Nanobody Mutations Against an M1 Aminopeptidase Domain

The target is a peptidase M1 membrane alanine aminopeptidase domain-containing protein from Chloroflexota, possibly just one domain of it. The binder is a nanobody, and its site is formed by several helices and neighbouring loops.

Target: MTYDLYGPDTGQYGAPVAVMLESVMAHEVAHQWFYNLVGNDQIEQPWLDESLAQFATWQYYADRYGLGAANGFKASLDARWARVENADIKVGQPVSAYTAKEYSAIAYGRGALFFFALRDQMGQEKFDTFMQDYSRQYAWDIATTDGLKSLAEKDCGCDLTKLFSEWIYAK

Starting nanobody: QVQLQESGGGLVQPGGSLRLSCAASGDILRFEAMGWYRQSPGKQRELVATILFFGRPAHVYSVKGRFTISRENAKNAWYLQMNSLKPEDTGVYYCHALDFDDKESWGQGTQVTVSS

Predicted complex (target, then binder):
Amino acid sequence: MTYDLYGPDTGQYGAPVAVMLESVMAHEVAHQWFYNLVGNDQIEQPWLDESLAQFATWQYYADRYGLGAANGFKASLDARWARVENADIKVGQPVSAYTAKEYSAIAYGRGALFFFALRDQMGQEKFDTFMQDYSRQYAWDIATTDGLKSLAEKDCGCDLTKLFSEWIYAK
Amino acid sequence: QVQLQESGGGLVQPGGSLRLSCAASGDILRFEAMGWYRQSPGKQRELVATILFFGRPAHVYSVKGRFTISRENAKNAWYLQMNSLKPEDTGVYYCHALDFDDKESWGQGTQVTVSS
């Protein structure tokens, strides 16, 4: 039992303790979909479940409390990447490519931010379709970074090579 | 100033087990990340495993299924359970902490030697 979960109402990342507890719980619930249902190699491609669970936590706040609260959570994602000075460290790398600081900043921060950029490029409707298709296609199966990219490209009818090159793929 | 102290290293035969402990002089709930690094002879220090304040444990491929990081908040400590040890695991193991103010703390290192 951690002291801060039951201690003073003083949160980390500028959030109250109750908000931090709720975000941790939402993130762990998201792993029922993004790891248990849609599997991935957590060592070679950890971003596939961790970044998606963070993005799903943003959606949870948007649905439950509205965009004001969701913007607060998104700011915490920005803050994670800012801890490495927004360095151009690619999201799709294995755990061994990161220090602990980089892992926190990239898999939990920059990688979640990628899904906003993906949605902007695909458009909301095609992005929503892609998210549904991703869950359905990889239900009880193993997703890969290449598989996610190919499915997103199929659903938008667009070429995402530049976007993935800028955010995901190490050269 | 938080100080970190490793214990539990030593000489072990291949296939053996060790449990490393990292004791912190202060409250570990202040840490964004807690971890273990190792430095093998002739190599740079590398991440072995980390556990984030808001995350699941992460391990590198070379230790998958053999090593487990865990933490015990009430004792201000975290651990590395090392099973099925191989000669390649030989090195100096360092505990590491990153607080939310970007301040890093390192232990002094504990030698792990896996040898017949």
């Amino acid at each position: 039992m951690t002291y801060d979960l039951y201690g003073p109402d003083t949160g980390q990342y500028g959030a109250p303790v109750a908000v931090m507890l709720e975000s941790v719980m939402a993130h762990e619930v998201a792993h029922q979909w993004f790891y248990n249902l849609v599997g991935n190699d957590q060592i070679e491609q950890p971003w596939l479940d961790e970044s998606l669970a963070q993005f799903a936590t943003w959606q949870y706040y948007a649905d439950r409390y509205g965009l004001g609260a969701a913007n607060g959570f998104k700011a915490s994602l920005d803050a994670r990447w800012a801890r490495v000075e927004n360095a151009d460290i690619k999201v799709g790398q294995p755990v061994s490519a990161y220090t602990a600081k980089e892992y926190s900043a990239i898999a939990y921060g920059r990688g979640a931010l990628f899904f906003f950029a993906l949605r902007d490029q695909m458009g909301q409707e095609k992005f929503d379709t892609f998210m549904q298709d991703y869950s359905r296609q990889y239900a009880w199966d193993i997703a890969t970074t290449d598989g996610l990219k190919s499915l997103a490209e199929k659903d938008c009818g667009c070429d995402l090579t530049k976007l993935f090159s800028e955010w995901i793929y190490a050269k | 100033q938080v100080q970190l102290q490793e214990s539990g290293g030593g000489l072990v035969q291949p296939g053996g087990s060790l449990r490393l402990s990292c004791a912190a002089s202060g409250d570990i709930l202040r840490f964004e990340a807690m971890g273990w690094y190792r430095q093998s002879p002739g190599k740079q220090r590398e991440l072995v495993a980390t556990i984030l304040f808001f995350g699941r444990p992460a391990h590198v491929y070379s230790v998958k299924g053999r090593f487990t990081i865990s933490r015990e908040n009430a004792k201000n400590a975290w651990y590395l359970q090392m099973n099925s040890l191989k000669p390649e695991d030989t090195g100096v193991y360092y505990c590491h902490a990153l607080d939310f103010d970007d301040k890093e703390s390192w232990g002094q290192g504990t030698q792990v030697t896996v040898s017949s």

All structures and outcomes here are model predictions, and experiments might show otherwise. Numbering runs sequentially along each chain, without an antibody scheme. Every mutation is in the binder, and each design is compared with the baseline, the best design so far.

What effect does Leu98Ile + Asp102His have on binding? In CDR3, Leu98 rests against the target's Lys101, and Asp102 forms a salt bridge with the target's Arg83.

The prediction is unfavourable: binding suffers greatly, and no reliable pose emerges. The lost charge or the branching of isoleucine near the backbone could be responsible. The starting design remains the baseline.

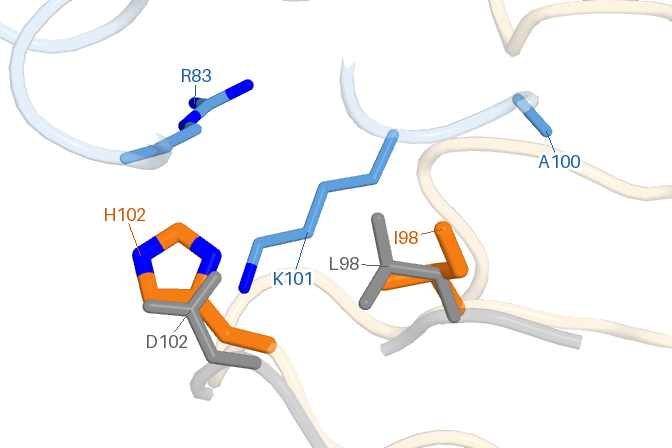
Leu98Ile + Asp102His near the target's Arg83, Ala100 and Lys101, with old side chains gray, new ones orange and target residues blue. These views use one predicted model apiece and draw its polar contacts as dashes; only those that persist from model to model count as bonds in the text.

How would you describe the impact of Leu29Ser + His59Val? Leu29 in CDR1 has no stable target contact, while His59 in CDR2 grazes the target's Ile43 and Val95.

Positive, the model predicts, and both mutations enter the baseline. Ser29 brushes the target's Gly7, and Val59 settles against its Ile43. That hydrophobic pairing may help, though this design cannot separate the two changes.

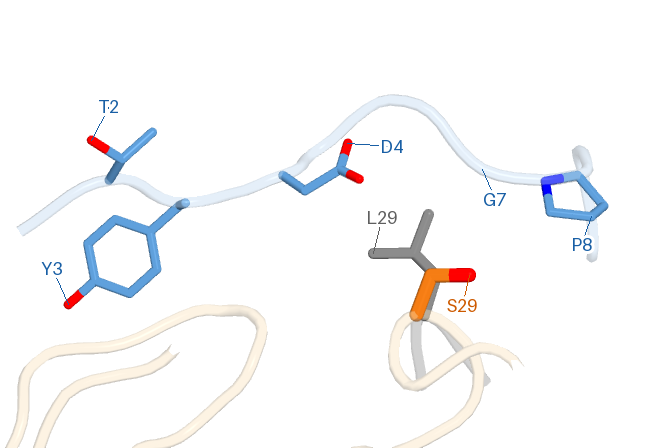
Leu29Ser near the target's Asp4, Gly7 and Pro8.

With Glu32Asp + Leu52Ala, would the binder hold on more firmly? Glu32 in CDR1 hydrogen-bonds to the target's Tyr13 and Ser104 and pairs with its Arg83. Leu52 in CDR2 lies against the target's Tyr103, Ser104 and Tyr108.

No, less firmly, by prediction. Asp32 adds a salt bridge to the target's Arg80 but loses Tyr13, and Ala52 retains only Tyr108. The shorter side chains probably leave this surface underfilled.

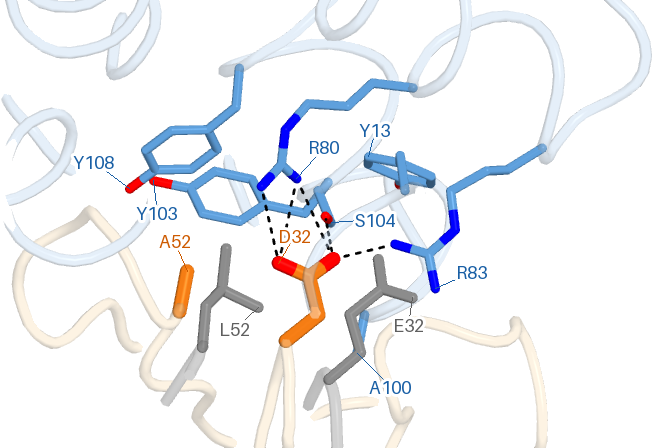
Glu32Asp + Leu52Ala among the target's Tyr13, Arg80, Arg83, Tyr103 and Tyr108.

What does Gly55Ser + Ala58Asp do to binding? In CDR2, Gly55 skims the target's Tyr108, and Ala58 sits against its Val95 and Tyr103.

Predicted binding suffers. Neither new residue keeps a stable contact, and the pose shifts, pulling the binder's Leu52, Arg56 and Val59 away from some of their partners. Aspartate may suit alanine's hydrophobic niche poorly, though serine could contribute too.

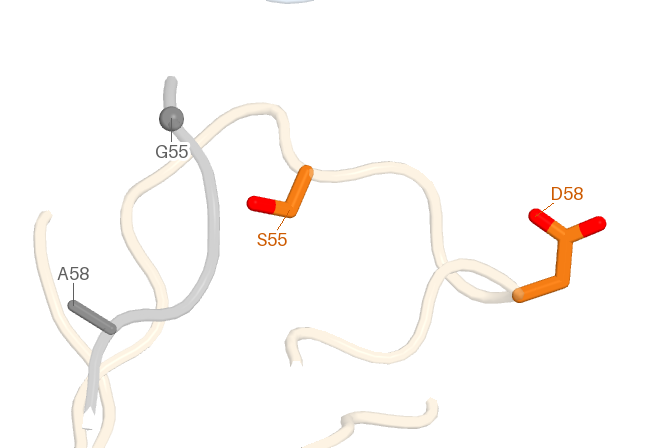
Gly55Ser + Ala58Asp, with the old binder laid onto the new pose and no target residue near enough to draw.

How would you rate Phe54His + Asp99Leu? Phe54 in CDR2 contacts the target's Gln12, Tyr13, Met20 and Val24, and its backbone hydrogen-bonds to the target's Arg80. Asp99 in CDR3 bonds to the target's Arg83 through its backbone.

Negative, according to the model. Leu99 preserves the backbone bond, but His54 trades all of phenylalanine's partners for the target's Tyr108. A smaller, more polar ring seems ill suited to this largely hydrophobic pocket.

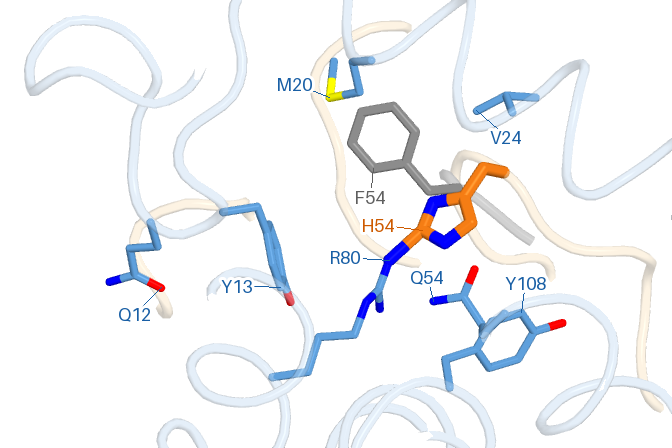
Phe54His with the target's Tyr13, Met20, Val24 and Tyr108.

Would Gly55Met + His96Ile give a firmer hold? Gly55 lies just within reach of the target's Tyr108, and His96 in CDR3 grazes the target's Ala100.

No, a weaker hold is predicted. Met55 gains packing on the target's Val24, His27 and Tyr108, while Ile96 makes no lasting contact. The added contacts do not explain the decline; the loop may need glycine's flexibility, or histidine may matter at 96.

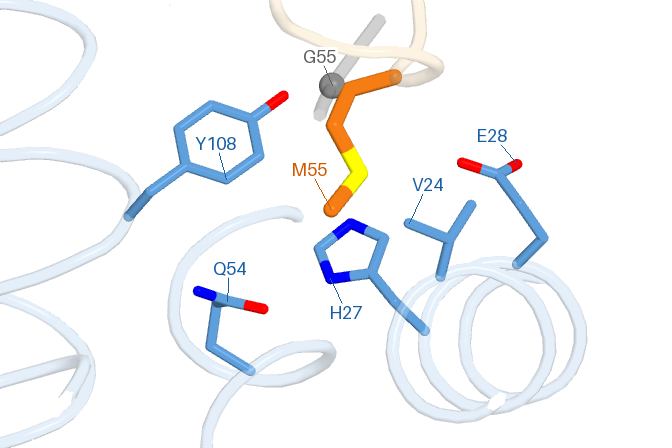
Gly55Met beside the target's Val24, His27 and Tyr108.

What is the effect of Phe54Leu + Phe100Ile? Phe54 occupies the pocket by the target's Met20 and Val24. Phe100 in CDR3 covers the target's Gln12 and Tyr13, with a backbone hydrogen bond to its Arg83.

Unfavourable: computed binding declines. Leu54 keeps only Val24, and Ile100 merely brushes the target's Gly11 and Arg83. Hydrophobicity alone appears insufficient, and one or both positions may need a broad aromatic ring.

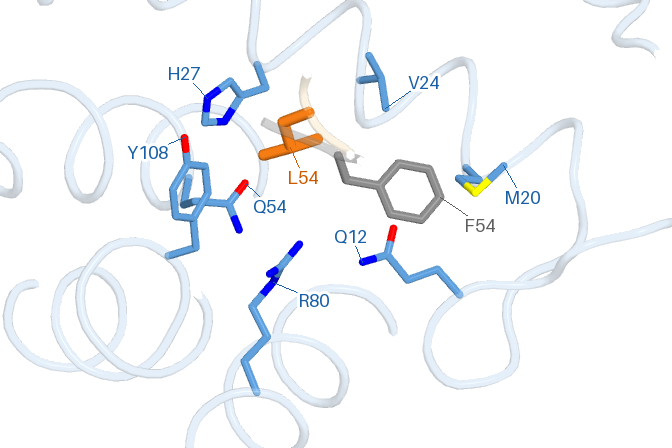
Phe54Leu near the target's Gln12, Met20 and Val24.

How would you describe the impact of Glu32Ser + Leu52Phe? Glu32 links the target's Tyr13, Ser104 and Arg83, while Leu52 nestles against its Tyr103, Ser104 and Tyr108.

Strongly negative, the model predicts, with no dependable pose. Serine cannot make a salt bridge, and phenylalanine may crowd the space that leucine fits. Either could account for the result.

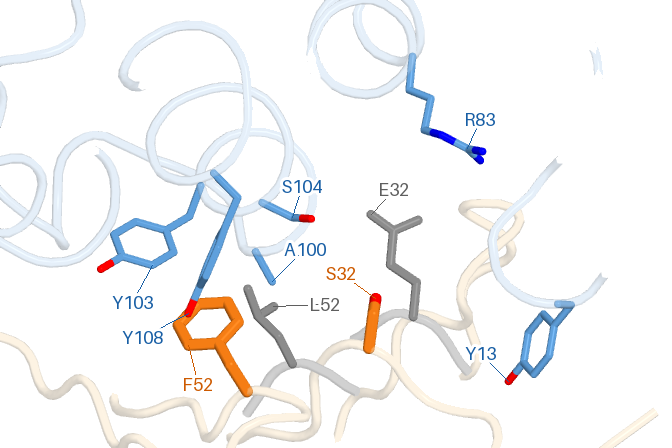
Glu32Ser + Leu52Phe amid the target's Tyr13, Arg83, Tyr103 and Tyr108.

With Phe53Arg, would the binder grip more firmly? In the baseline, this CDR2 phenylalanine leans on the target's Leu5.

Yes, more firmly, by prediction, and Arg53 joins the baseline. It hydrogen-bonds to the backbone of the target's Tyr6, and the binder's Arg71 gains a bond to the backbone of the target's Thr2, although Val59 eases off the target's Ile43. A long hydrogen-bond donor probably suits this stretch of accessible backbone.

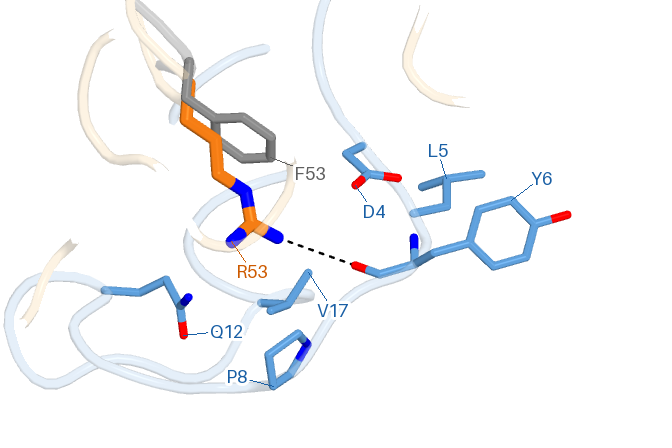
Phe53Arg beside the target's Leu5, Tyr6 and Gln12.

What does Asp99Ser + Asp102Arg do to binding? Asp99 meets the target's Arg83 through its backbone, while Asp102 now forms salt bridges with the target's Arg83 and Lys101.

The prediction is neutral: binding is essentially unaltered, and the baseline stays. Ser99 keeps the backbone bond, and Arg102 packs against Arg83 despite their like charges. The salt bridges at 102 therefore seem dispensable, at least in this combination.

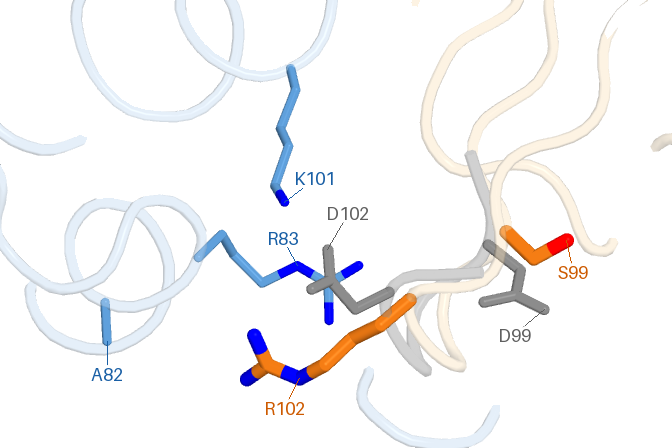
Asp99Ser + Asp102Arg near the target's Ala82, Arg83 and Lys101.

How would you rate Arg56Thr + Asp99Arg? Arg56 in CDR2 forms a salt bridge with the target's Glu28, lies against its His31 and makes a backbone hydrogen bond to its Tyr108. Asp99 has its backbone bond to the target's Arg83.

Very negative in the model, which finds no trustworthy pose. Threonine lacks arginine's reach and charge, while Arg99 could be repelled by Arg83. The pairing leaves their shares unclear.

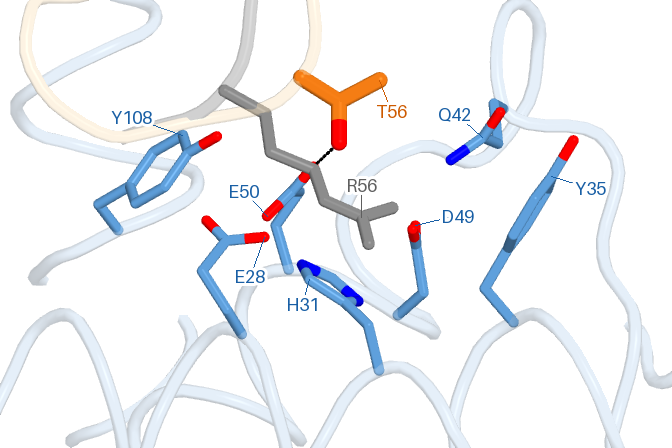
Arg56Thr near the target's Glu28, His31, Asp49 and Glu50.

Would Val59His tighten the hold? Val59 now only grazes the target's Ile43 and Val95, and this mutation restores the starting residue.

No, the predicted hold loosens. His59 makes the same light contacts, but the binder's Arg53 loses its bond to the target's Tyr6. Valine may help position CDR2, and this reversal suggests it contributed to the earlier gain with Leu29Ser.

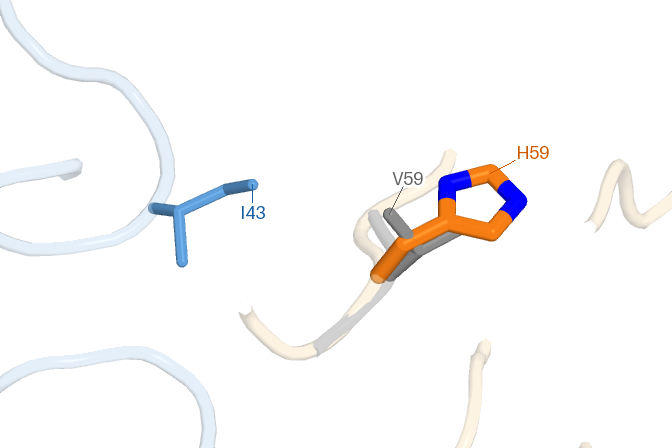
Val59His next to the target's Ile43.

What is the effect of Asp27Trp + Arg56Asp? Asp27 in CDR1 brushes the target's Gly7 and Pro8, and Arg56 pairs with its Glu28.

Unfavourable: modelled binding suffers. Trp27 finds no stable partner. Asp56 hydrogen-bonds to the target's His27 and His31 but sits near its Glu28 and Glu50, where repulsion is likely. The binder's Arg53, Arg71 and Asn73 also lose hydrogen bonds to the target's N-terminal stretch.

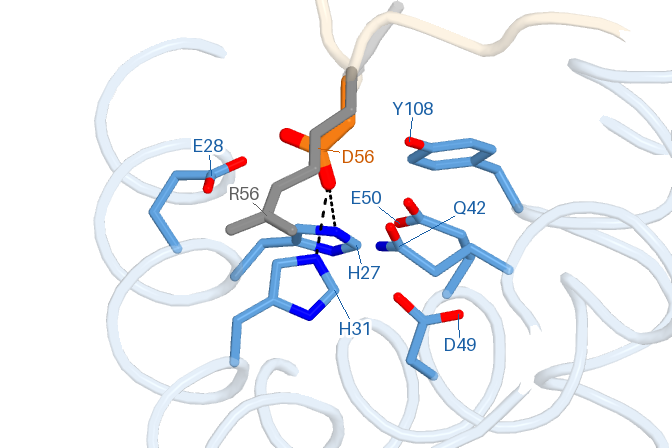
Arg56Asp among the target's His27, Glu28, His31 and Glu50.

How would you describe the impact of Met34Leu + Phe54Trp? Met34 in CDR1 has no stable target contact. Phe54 touches the target's Gln12, Met20 and Val24, with a backbone bond to its Arg80.

Positive, by prediction, and both mutations are carried forward. Trp54 keeps Met20, Val24 and Arg80, adds the target's Tyr13 and Leu21, and hydrogen-bonds to Gln12. The binder's Arg53 also switches to Gln12, while the bonds to the target's Thr2, Asp4 and Tyr6 disappear. The larger ring plausibly fills the pocket better, though Leu34, still without contacts, could help from within the fold.

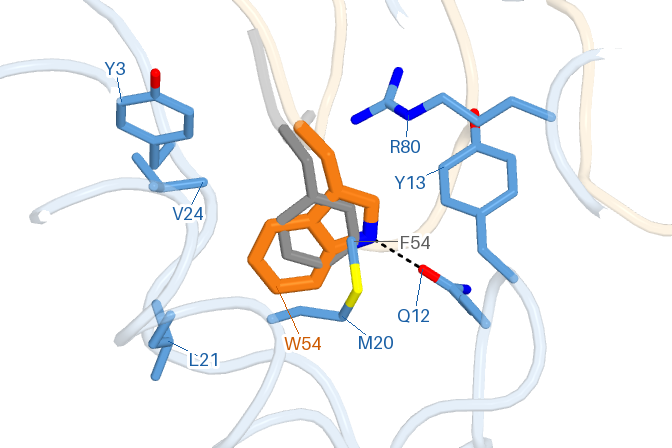
Phe54Trp with the target's Gln12, Tyr13, Met20, Leu21 and Val24.

With Arg56Ile, would the binder hold on more firmly? Arg56 still engages the target's Glu28, His31 and Tyr108.

No, far less firmly, the model predicts, and no credible pose remains. This single mutation isolates position 56. A short, branched hydrocarbon presumably has little to offer these acidic and polar surroundings.

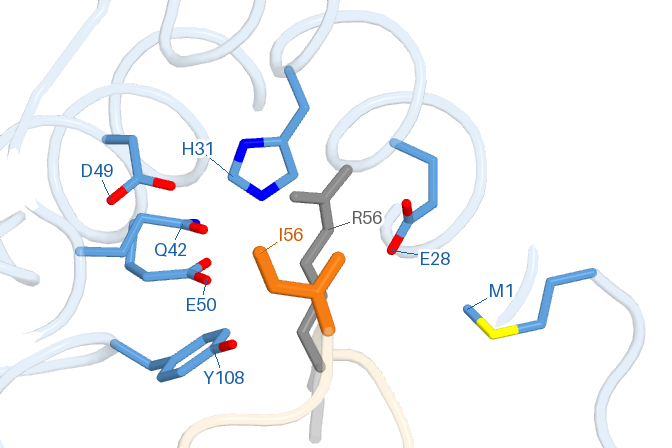
Arg56Ile near the target's Glu28, His31 and Glu50.

What does Arg30Tyr + Ala58Pro do to binding? Arg30 in CDR1 skims the target's Gly7 and Gln12, and Ala58 fits against its Val95 and Tyr103.

Predicted binding suffers. Tyr30 hydrogen-bonds to the target's Asp4 and rests on its Asp9, but Pro58 loses alanine's contacts. The binder's Thr50 and Val60 lose their packing too, even as nearby framework residues gain some. Proline may distort this strand enough to outweigh the additions.

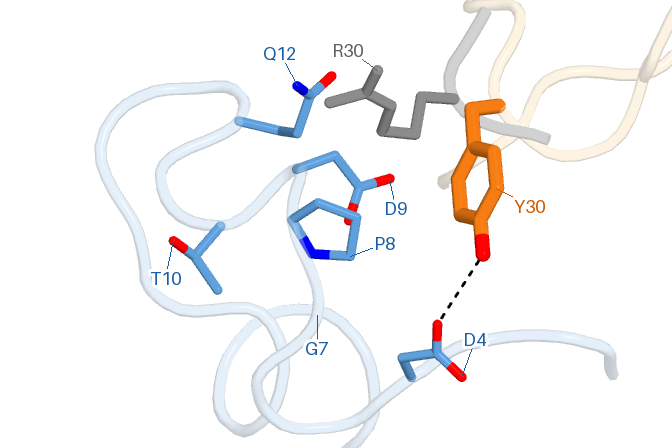
Arg30Tyr near the target's Asp4, Gly7, Asp9 and Gln12.

How would you rate Arg56Phe? Arg56 brings its charge to the target's Glu28 and its long side chain to the target's His31.

Strongly negative, according to the model. Phe56 packs against the target's His27 and Glu28 and keeps the backbone bond to its Tyr108, but the salt bridge is gone. Bulk apparently cannot replace polar bonding here, which might also explain why the design with hydrogen-bonding Asp56 loses less.

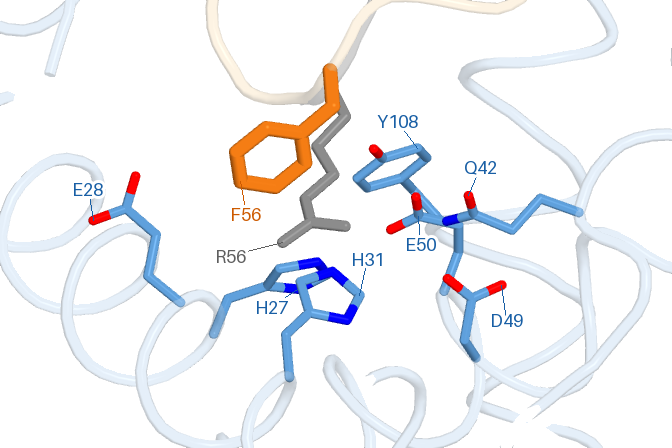
Arg56Phe beside the target's His27, Glu28 and His31.

Would Gly55His + Asp102Lys give a firmer hold? Gly55 grazes the target's Tyr108, and Asp102 pairs with its Arg83 and Lys101.

No, a weaker one is predicted. His55 hydrogen-bonds to the target's Arg80 and packs on its Tyr108, while Lys102 only brushes its Ala82 and Arg83. The binder's Trp54 and Arg56 both lose their backbone bonds. Since an earlier design tolerates a positive charge at 102, disruption of the loop around 55 is the likelier cause.

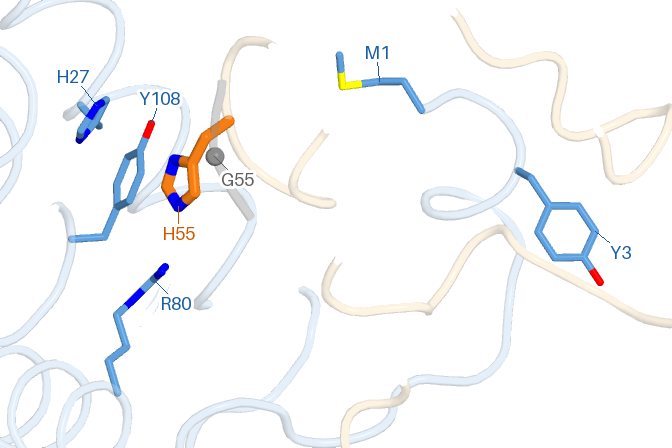
Gly55His near the target's His27, Arg80 and Tyr108.

The best design overall carries Leu29Ser + Met34Leu + Phe53Arg + Phe54Trp + His59Val. It is predicted to bind far better than the start, with a confidently modelled interface.

Final nanobody: QVQLQESGGGLVQPGGSLRLSCAASGDISRFEALGWYRQSPGKQRELVATILRWGRPAVVYSVKGRFTISRENAKNAWYLQMNSLKPEDTGVYYCHALDFDDKESWGQGTQVTVSS

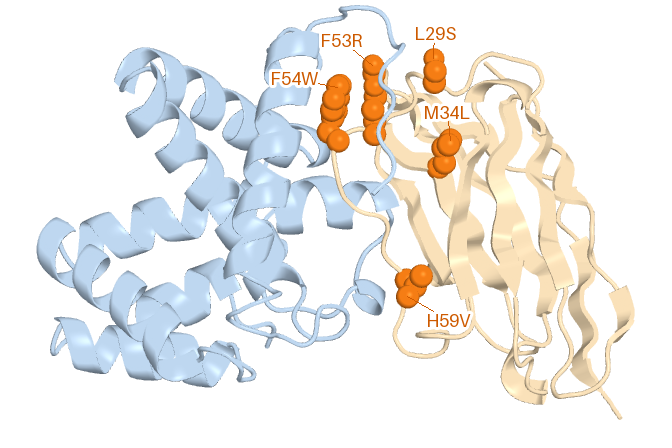
The final complex, with the target pale blue, the binder pale orange and side chains that differ from the start as orange spheres.

What does this target want from a binder? The predictions favour an interface centred on CDR2. Arginine at 56, paired with the target's Glu28, has the clearest support. They also favour a large aromatic at 54, preferably tryptophan, against the target's Met20, Leu21 and Val24, a long hydrogen-bond donor at 53, and valine over histidine at 59.

Evidence from paired mutations suggests keeping the binder's Leu52 and Ala58 against the surface around the target's Tyr103, Glu32 within reach of the target's Tyr13 and Arg83, and Phe100 over the target's Gln12 and Tyr13. Binder positions 99 and 102 look more tolerant, though not every combination fares well.

The predictions argue against replacing Arg56, shrinking the ring at 54, resizing Leu52, or putting aspartate or proline at 58. Every design that replaces Gly55 also fares worse, even when the new side chain gains contacts, so extra contacts alone are a poor guide.